Editing a nanobody against a YlxR family protein

The target was a YlxR family protein from a Chloroflexota bacterium.

Target sequence: MTSSHQRPKHIPTRMCISCRSTGAKRGLVRVVRTAEGRVAIDITGKRNGRGAYLCSNPSCWTTALERTSIQSALRLSTFTEEDRATLTSFARTLTLEQPMTSGDVSTRQHGG

Starting nanobody, numbered sequentially like the target: QVQLVESGGGLVQAGASLRLSCAASGSTFDDPFIAVGWYRQAPGKQRELVAAINPAFDLTNYADSVKGRFTISRDRAKNMVYLQMNSLKPEDTAVYYCNFRKISGNIIDDSWGQGTQVTVSS

In silico complex, binder last:
Amino acid sequence: MTSSHQRPKHIPTRMCISCRSTGAKRGLVRVVRTAEGRVAIDITGKRNGRGAYLCSNPSCWTTALERTSIQSALRLSTFTEEDRATLTSFARTLTLEQPMTSGDVSTRQHGG
Amino acid sequence: QVQLVESGGGLVQAGASLRLSCAASGSTFDDPFIAVGWYRQAPGKQRELVAAINPAFDLTNYADSVKGRFTISRDRAKNMVYLQMNSLKPEDTAVYYCNFRKISGNIIDDSWGQGTQVTVSS
């Protein structure tokens, strides 16, 4: 059977739900609603379920978590605090923060 | 429990390149809640972030002072993170440290290497 190989390939535009950036292969992270109705980070980009994209800019994650953007994009019935914490933890890996030294650490302080 | 060993530092002339390596043992780079970073500290200054990567996603960030000159990368199979430093300047002189950060909710668990000296002469 001849395929429709000659027609233009339509590639879905991946867009950050906060800033609408289209960093297709770079800088977009897919979050997915699982079959159980939970929210997870999709490492492979291949997990089954309704997905939404956020760019690597930490402020986009803050905005999405403060607003209903994630709930709307994934059509969630429930957005649990556990799932919010999971997404927050992931977003913190993207931040150019100074090392956390509360308590304050001291792998350096010992010498002084 | 993660152990980090940096290598690749040295003395070079301005304009030269160096490649730093960080071997991370006792960990896996498939975890999306990990960040690995290179920090540097010049004498008399505070330690500052140079570049970071979330190795599960290959998502990178750079300090403004190194953008366009430095590239962070990783090899997940070997648990290695690299910092390619091009067009080195005397102000890049510092001890460079690898950091492995695991984030679980409000808990941040940092591991540090012993550092590798980079000296750039004019």
């Amino acid at each position: 059977m001849t395929s429709s190989h000659q027609r233009p390939k339509h590639i879905p535009t991946r867009m950050c739900i906060s800033c609408r950036s289209t960093g297709a292969k770079r800088g977009l992270v897919r979050v997915v609603r699982t079959a159980e109705g939970r929210v997870a980070i999709d490492i492979t980009g291949k997990r089954n379920g309704r997905g939404a994209y956020l760019c690597s800019n930490p402020s986009c994650w803050t905005t999405a978590l403060e607003r209903t953007s994630i709930q709307s994009a994934l059509r969630l019935s429930t957005f649990t605090e556990e799932d919010r914490a999971t997404l927050t933890s992931f977003a913190r890996t993207l931040t150019l923060e100074q090392p956390m030294t509360s308590g304050d650490v001291s792998t350096r302080q010992h010498g002084g | 429990q993660v152990q980090l060993v940096e290598s690749g530092g040295g003395l070079v002339q301005a304009g030269a390149s160096l490649r730093l390596s960080c071997a991370a043992s006792g960990s896996t780079f498939d975890d999306p809640f990990i960040a690995v970073g290179w920090y540097r500290q010049a004498p008399g200054k505070q330690r500052e972030l140079v570049a970071a990567i979330n190795p599960a996603f290959d998502l990178t960030n750079y300090a403004d002072s190194v953008k366009g000159r430095f590239t962070i990368s990783r090899d997940r199979a070997k648990n290695m993170v690299y910092l390619q430093m091009n067009s080195l300047k005397p102000e890049d002189t510092a001890v460079y440290y690898c950091n492995f950060r695991k984030i679980s909710g409000n808990i941040i668990d940092d591991s540090w290497g012993q550092g590798t000296q980079v000296t750039v002469s004019s």

All structures and effects were computed by comparing predicted interfaces, and none was measured.

The first mutant combined A35Y, N61T, I108N and D110P, and the modelled interface deteriorated sharply. No reliable binding position emerged. In the parent, Ala35 in CDR1 lay against target Thr93, and Asn61 in CDR2 hydrogen-bonded to the backbone of target Leu94. Tyrosine may have been too bulky and threonine too short, although the four edits could not be separated.

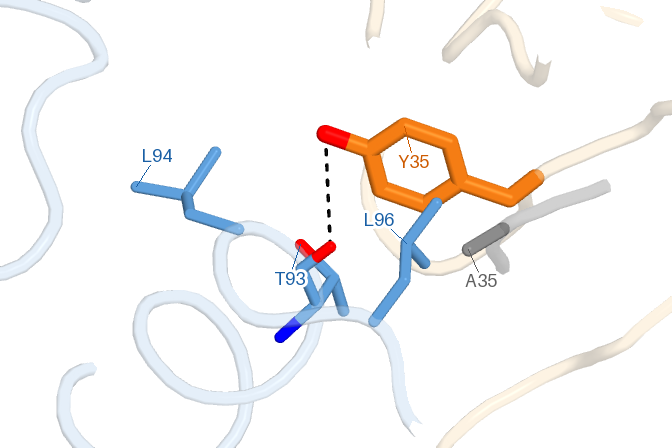
A35Y beside target Thr93, Leu94 and Leu96, with the old side chain gray, the new one orange and target residues blue. These views use one predicted model apiece and draw its polar contacts as dashes; the text follows the consensus of the predictions, so the two can differ.

F57L with I108V was predicted to be beneficial, and this mutant became the parent. Phe57 in CDR2 had touched target Val29, Ile41, Asp42, Ile43 and Phe90; leucine retained only Ile43 and Phe90. Val108 in CDR3 merely brushed target Arg92, on which isoleucine had rested. Smaller hydrophobic groups may have seated more easily, but the contacts alone did not explain the gain.

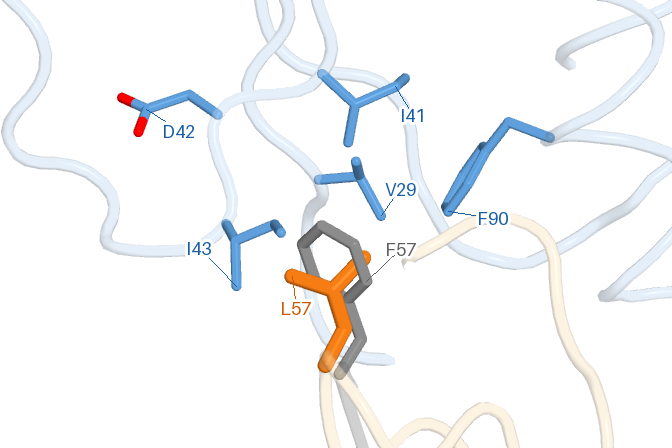
F57L with target Val29, Ile41, Asp42, Ile43 and Phe90.

A mutant carrying D30E, N54H, N61E and S111D was expected to be a much weaker binder. Its placement was uncertain. It replaced both CDR2 asparagines that hydrogen-bonded to the target, Asn54 to Thr93 and Asn61 to the Leu94 backbone. Glutamate, unlike asparagine, normally cannot donate a hydrogen bond.

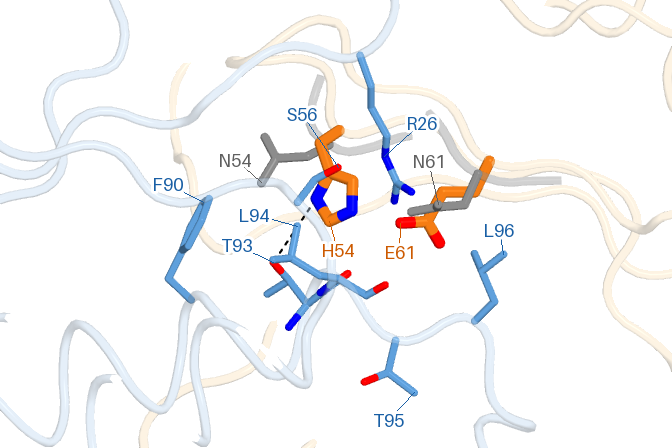
N61E and N54H near target Thr93, Leu94 and Leu96.

With D30N, A35V and I103F, the modelled interface improved, and all three edits were kept. Phe103 in CDR3 lay against Arg92 and Thr93 of the target helix, where its ring may have offered a broader surface, although isoleucine had also reached Ser89. Val35 still touched target Thr93, and Asn30 remained peripheral. The gain came despite Asn54 losing its hydrogen bond.

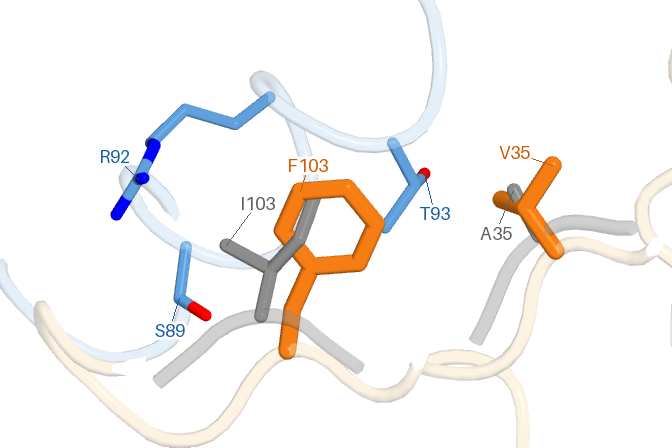
I103F and A35V with target Ser89, Arg92 and Thr93.

The CDR3 edits F103Y, G105E and N106F were together predicted to be strongly deleterious, and the complex could not be modelled with confidence. The backbone of Gly105 had hydrogen-bonded to target Ser89 and Arg92. Such a close approach may leave no room for a side chain, or require a bend that suits glycine.

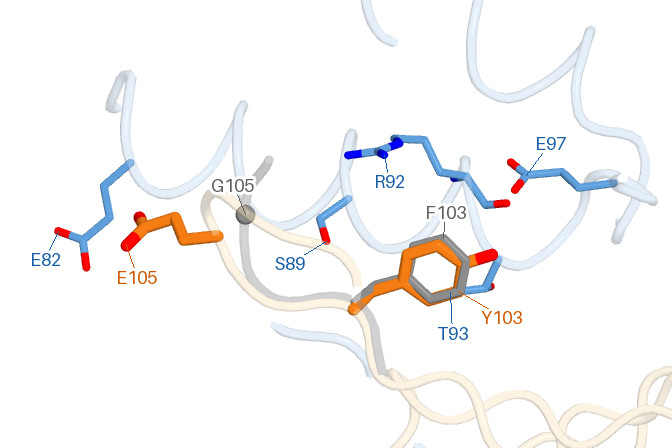
F103Y and G105E overlaid on the parent's pose, near target Ser89, Arg92 and Thr93.

L57W, L59T and R101K made the modelled interface deteriorate greatly. The nanobody shifted as Trp57 reached target Leu28 and Val29, and Thr59 exchanged target Ser56 for Leu94. Arg101 in CDR3 had formed a salt bridge with target Glu97, which the shorter lysine scarcely reached. Keeping the positive charge thus did not preserve the pairing.

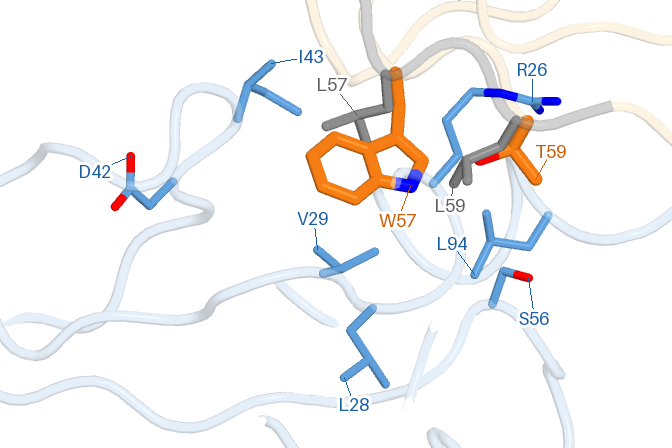
L57W and L59T with target Leu28, Val29, Ile43, Ser56 and Leu94.

The combination of F103V, V108I and D110E was predicted to be neutral, so the parent stayed. Val103 covered target Ser89, Arg92 and Thr93, suggesting that this site did not need an aromatic ring. Ile108 returned to target Arg92 and Glu110 met target Thr107, while the binder's framework Trp112 lost target Pro99.

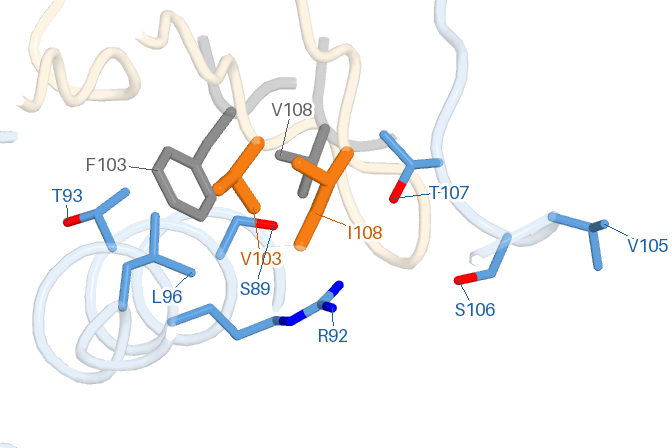
F103V and V108I with target Ser89, Arg92, Thr93 and Val105.

A much weaker binder was expected from L59W, F103D and S104Y. No dependable pose was found. Tryptophan may have crowded the space Leu59 occupied beside target Ser56. Aspartate might have paired with target Arg92, but it removed the nonpolar surface that Phe103 had laid on the helix.

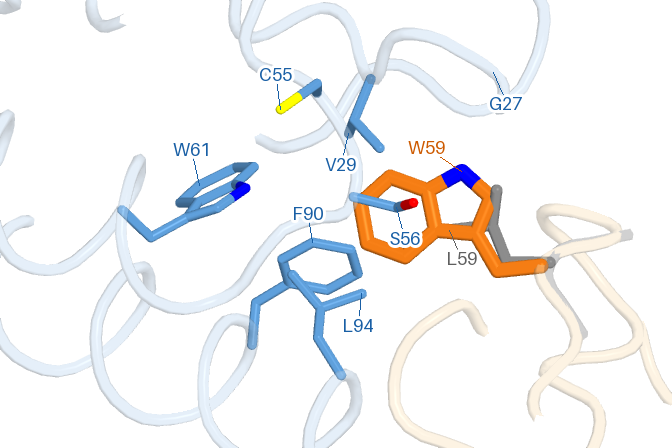
L59W overlaid on the parent's pose, near target Ser56, Phe90 and Leu94.

For V35P, F103S and D110Y, the prediction was strongly deleterious, with no trustworthy arrangement of the chains. Val35 and Phe103 had both rested on target Thr93. Serine offers little hydrophobic surface, and proline, lacking a backbone NH, may have distorted the end of CDR1.

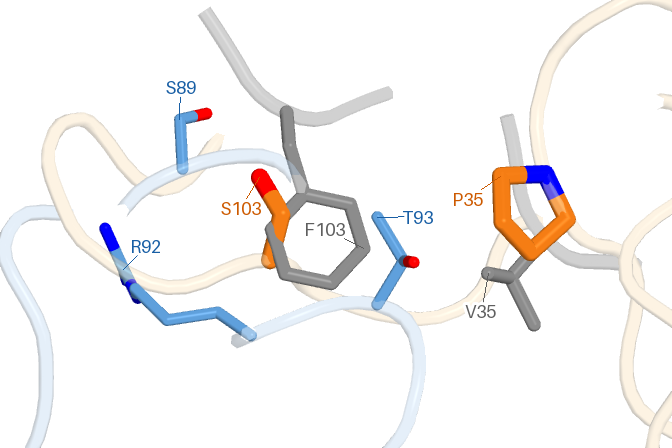
F103S and V35P overlaid on the parent's pose, with target Ser89, Arg92 and Thr93.

Under L59G, F103R and V108L, the modelled interface deteriorated severely, leaving the new contacts uncertain. Glycine removed the side chain that had touched target Ser56, while Arg103 put a positive charge where phenylalanine had met target Arg92. Lost packing and repulsion were both plausible causes.

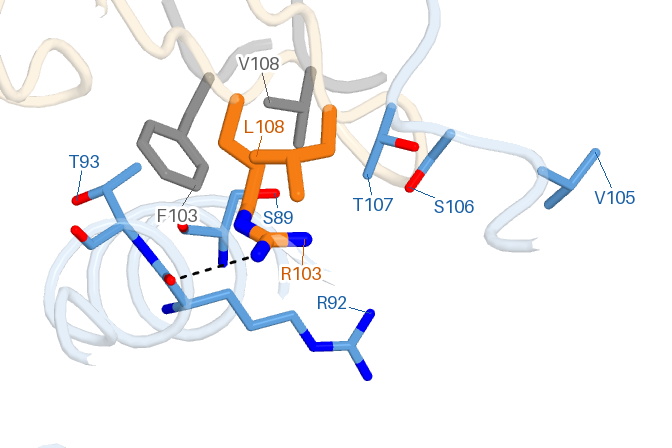
F103R and V108L with target Ser89, Arg92, Thr93 and Val105.

N54D, G105L and N106S were predicted to be highly deleterious as a set. The nanobody found no well-defined position. Asn54 and Asn106 had touched the target only lightly in this parent, so suspicion fell on replacing Gly105, though burying an aspartate near target Phe90 could also have been costly.

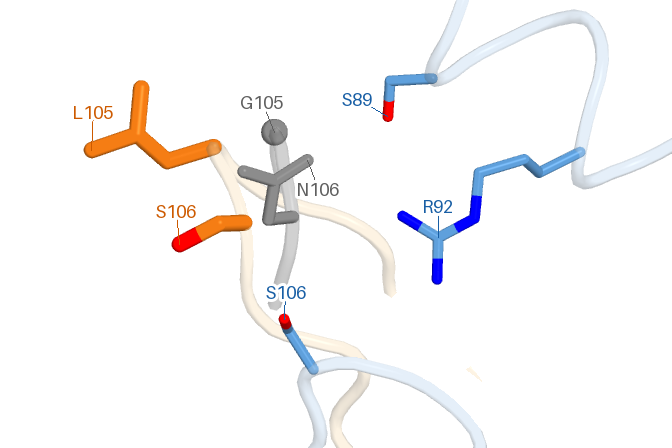
G105L and N106S overlaid on the parent's pose, with target Ser89, Arg92 and Ser106.

The mutant with V35A, N106P, D109Y and D110A was expected to bind about as well as the parent and was not kept. Ala35 held the contact with target Thr93, and Asn54 regained its hydrogen bond there. Pro106 and Ala110 only grazed the target's C-terminal tail, and Tyr109 found no lasting partner, suggesting that these CDR3 positions contributed little directly.

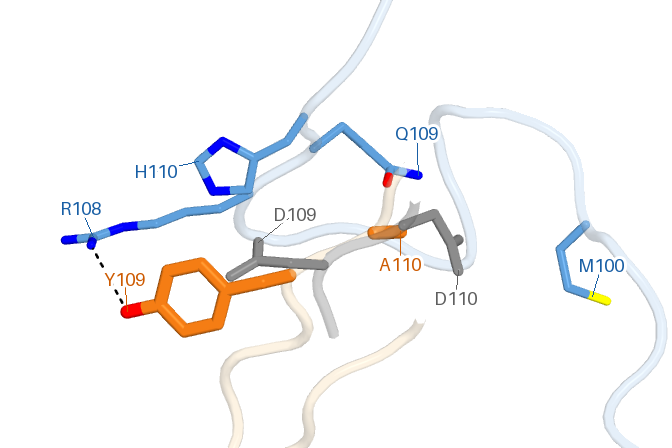
D110A and D109Y near target Met100, Arg108, Gln109 and His110.

Pairing R101I with N106T was predicted to be very deleterious, and no credible complex formed. Isoleucine could not replace the salt bridge from Arg101 to target Glu97. Since binder position 106 had accepted proline, losing the arginine was the likelier cause.

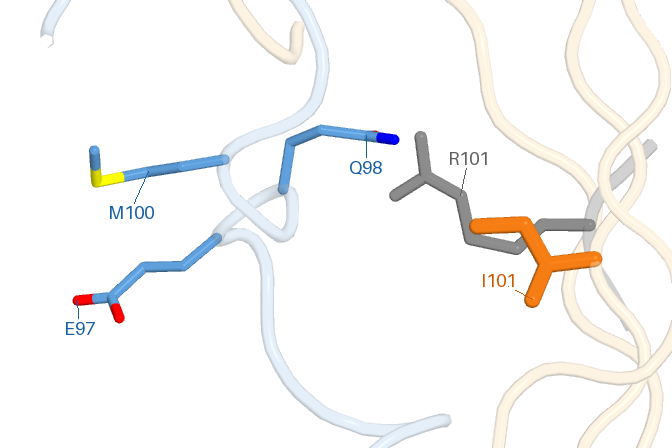
R101I with target Glu97, Gln98 and Met100.

With F33Q, R101G, F103Y and D110H, the modelled interface deteriorated markedly. Phe33 in CDR1 had covered target Thr86, Ser89 and Phe90; glutamine hydrogen-bonded to Ser89 and to the backbone of the other two. Tyr103 stayed on the helix, but Gly101 lost target Glu97. The new hydrogen bonds apparently did not repay the loss of the ring and the salt bridge.

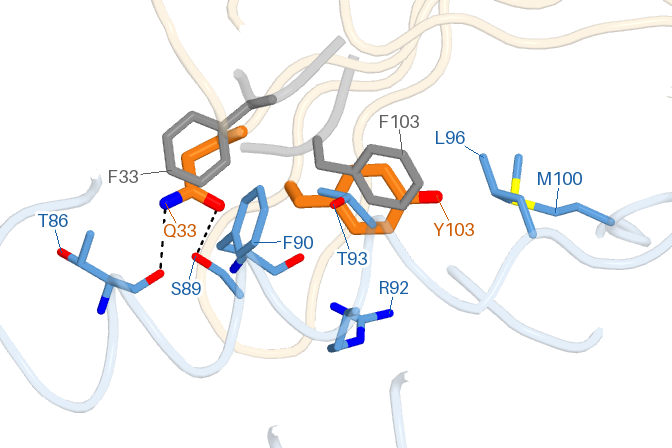
F33Q and F103Y with target Thr86, Ser89, Phe90, Arg92 and Thr93.

F33V together with N54A was expected to give a far weaker binder. Its orientation on the target was unresolved. Valine kept position 33 hydrophobic but may have been too small to span the helix from target Thr86 to Phe90, and alanine removed the amide beside target Thr93.

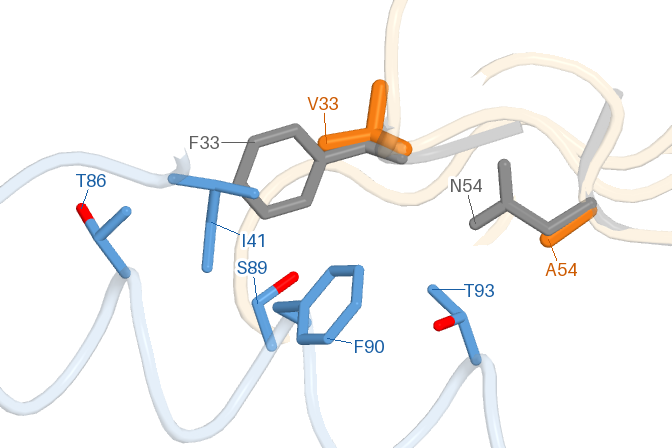
F33V and N54A overlaid on the parent's pose, with target Thr86, Ser89, Phe90 and Thr93.

V35A, A52S, N99G and D110S were jointly predicted to be beneficial, giving a new parent. Asn54 again hydrogen-bonded to target Thr93, and Leu59 gained target Leu94. Both contacts had also appeared in the neutral mutant containing V35A, so they did not fully explain the improvement. Ser52 and Ser110 touched the target only faintly, and Gly99 had no steady contact.

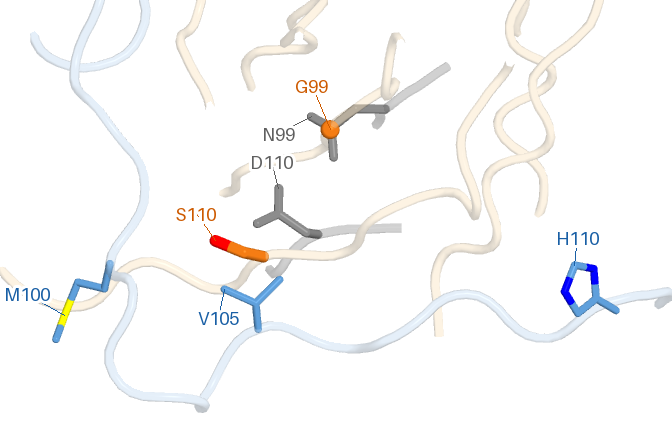
D110S and N99G near target Met100, Val105 and His110.

S52N with S104G left the modelled interface essentially unchanged, and the parent was retained. Asn52 in CDR2 gained a hydrogen bond to the backbone of target Thr93, but Arg101 lost one to the backbone of target Glu97, perhaps cancelling the benefit. Like serine, Gly104 only skimmed target Ser89.

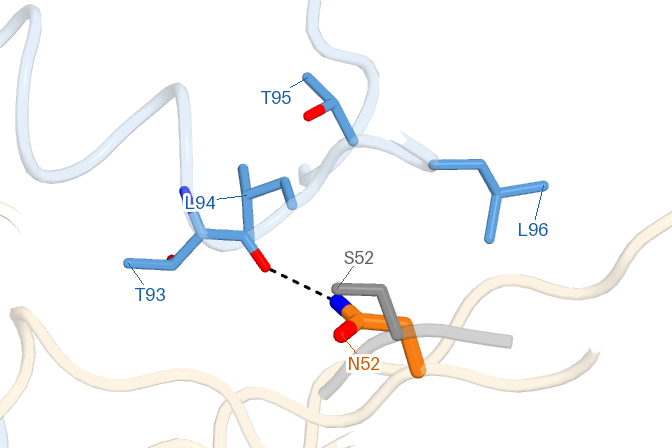
S52N with target Thr93, Leu94, Thr95 and Leu96.

A mutant bearing S52G, N54D, L57W and G105Q was predicted to be strongly deleterious and could not be placed reliably. It replaced the amide bonded to target Thr93, enlarged the residue beside target Val29, Ile43 and Phe90, and added a side chain where Gly105 approached the helix. Any of these could have been responsible.

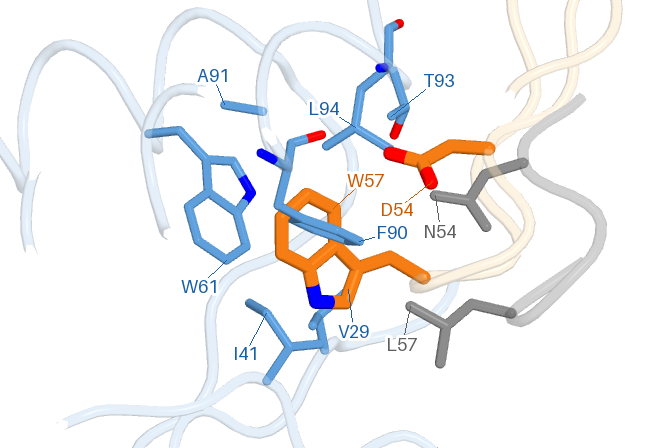
L57W and N54D overlaid on the parent's pose, near target Val29, Phe90 and Thr93.

The best design carried D30N, A52S, F57L, N99G, I103F, I108V and D110S, with position 35 back at alanine. Its interface was modelled with confidence, and it was expected to be a much stronger binder than the starting nanobody.

Final sequence: QVQLVESGGGLVQAGASLRLSCAASGSTFNDPFIAVGWYRQAPGKQRELVASINPALDLTNYADSVKGRFTISRDRAKNMVYLQMNSLKPEDTAVYYCGFRKFSGNIVDSSWGQGTQVTVSS

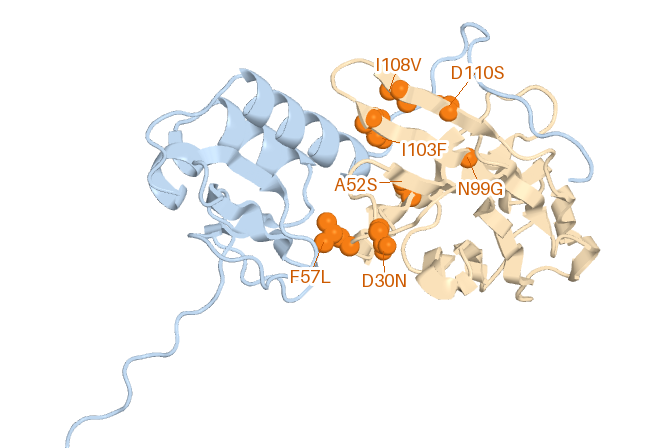
The final complex, with the target pale blue, the binder pale orange and side chains that differ from the start shown as orange spheres.

Every mutant carried several edits, so preferences at single positions remained inferences. The predictions favored nonpolar cover for the target helix from Thr86 to Leu94: phenylalanine at binder position 33, a small alanine or valine at 35, and phenylalanine, isoleucine or valine at 103. Leucine suited binder position 57, beside target Val29, Ile43 and Phe90, and position 59, beside target Ser56 and Leu94. Around this packing, the favored polar contacts ran from binder Asn54 to target Thr93, Asn61 to the target Leu94 backbone, Arg101 to target Glu97, and the Gly105 backbone to target Ser89 and Arg92.

The predictions argued against replacing those four binder residues or Phe33. They also disfavored tryptophan at 57 or 59, tyrosine or proline at 35, and polar or charged side chains at 103. Binder positions 106 and 108 to 110, near the target's tail, appeared to leave more room for variation.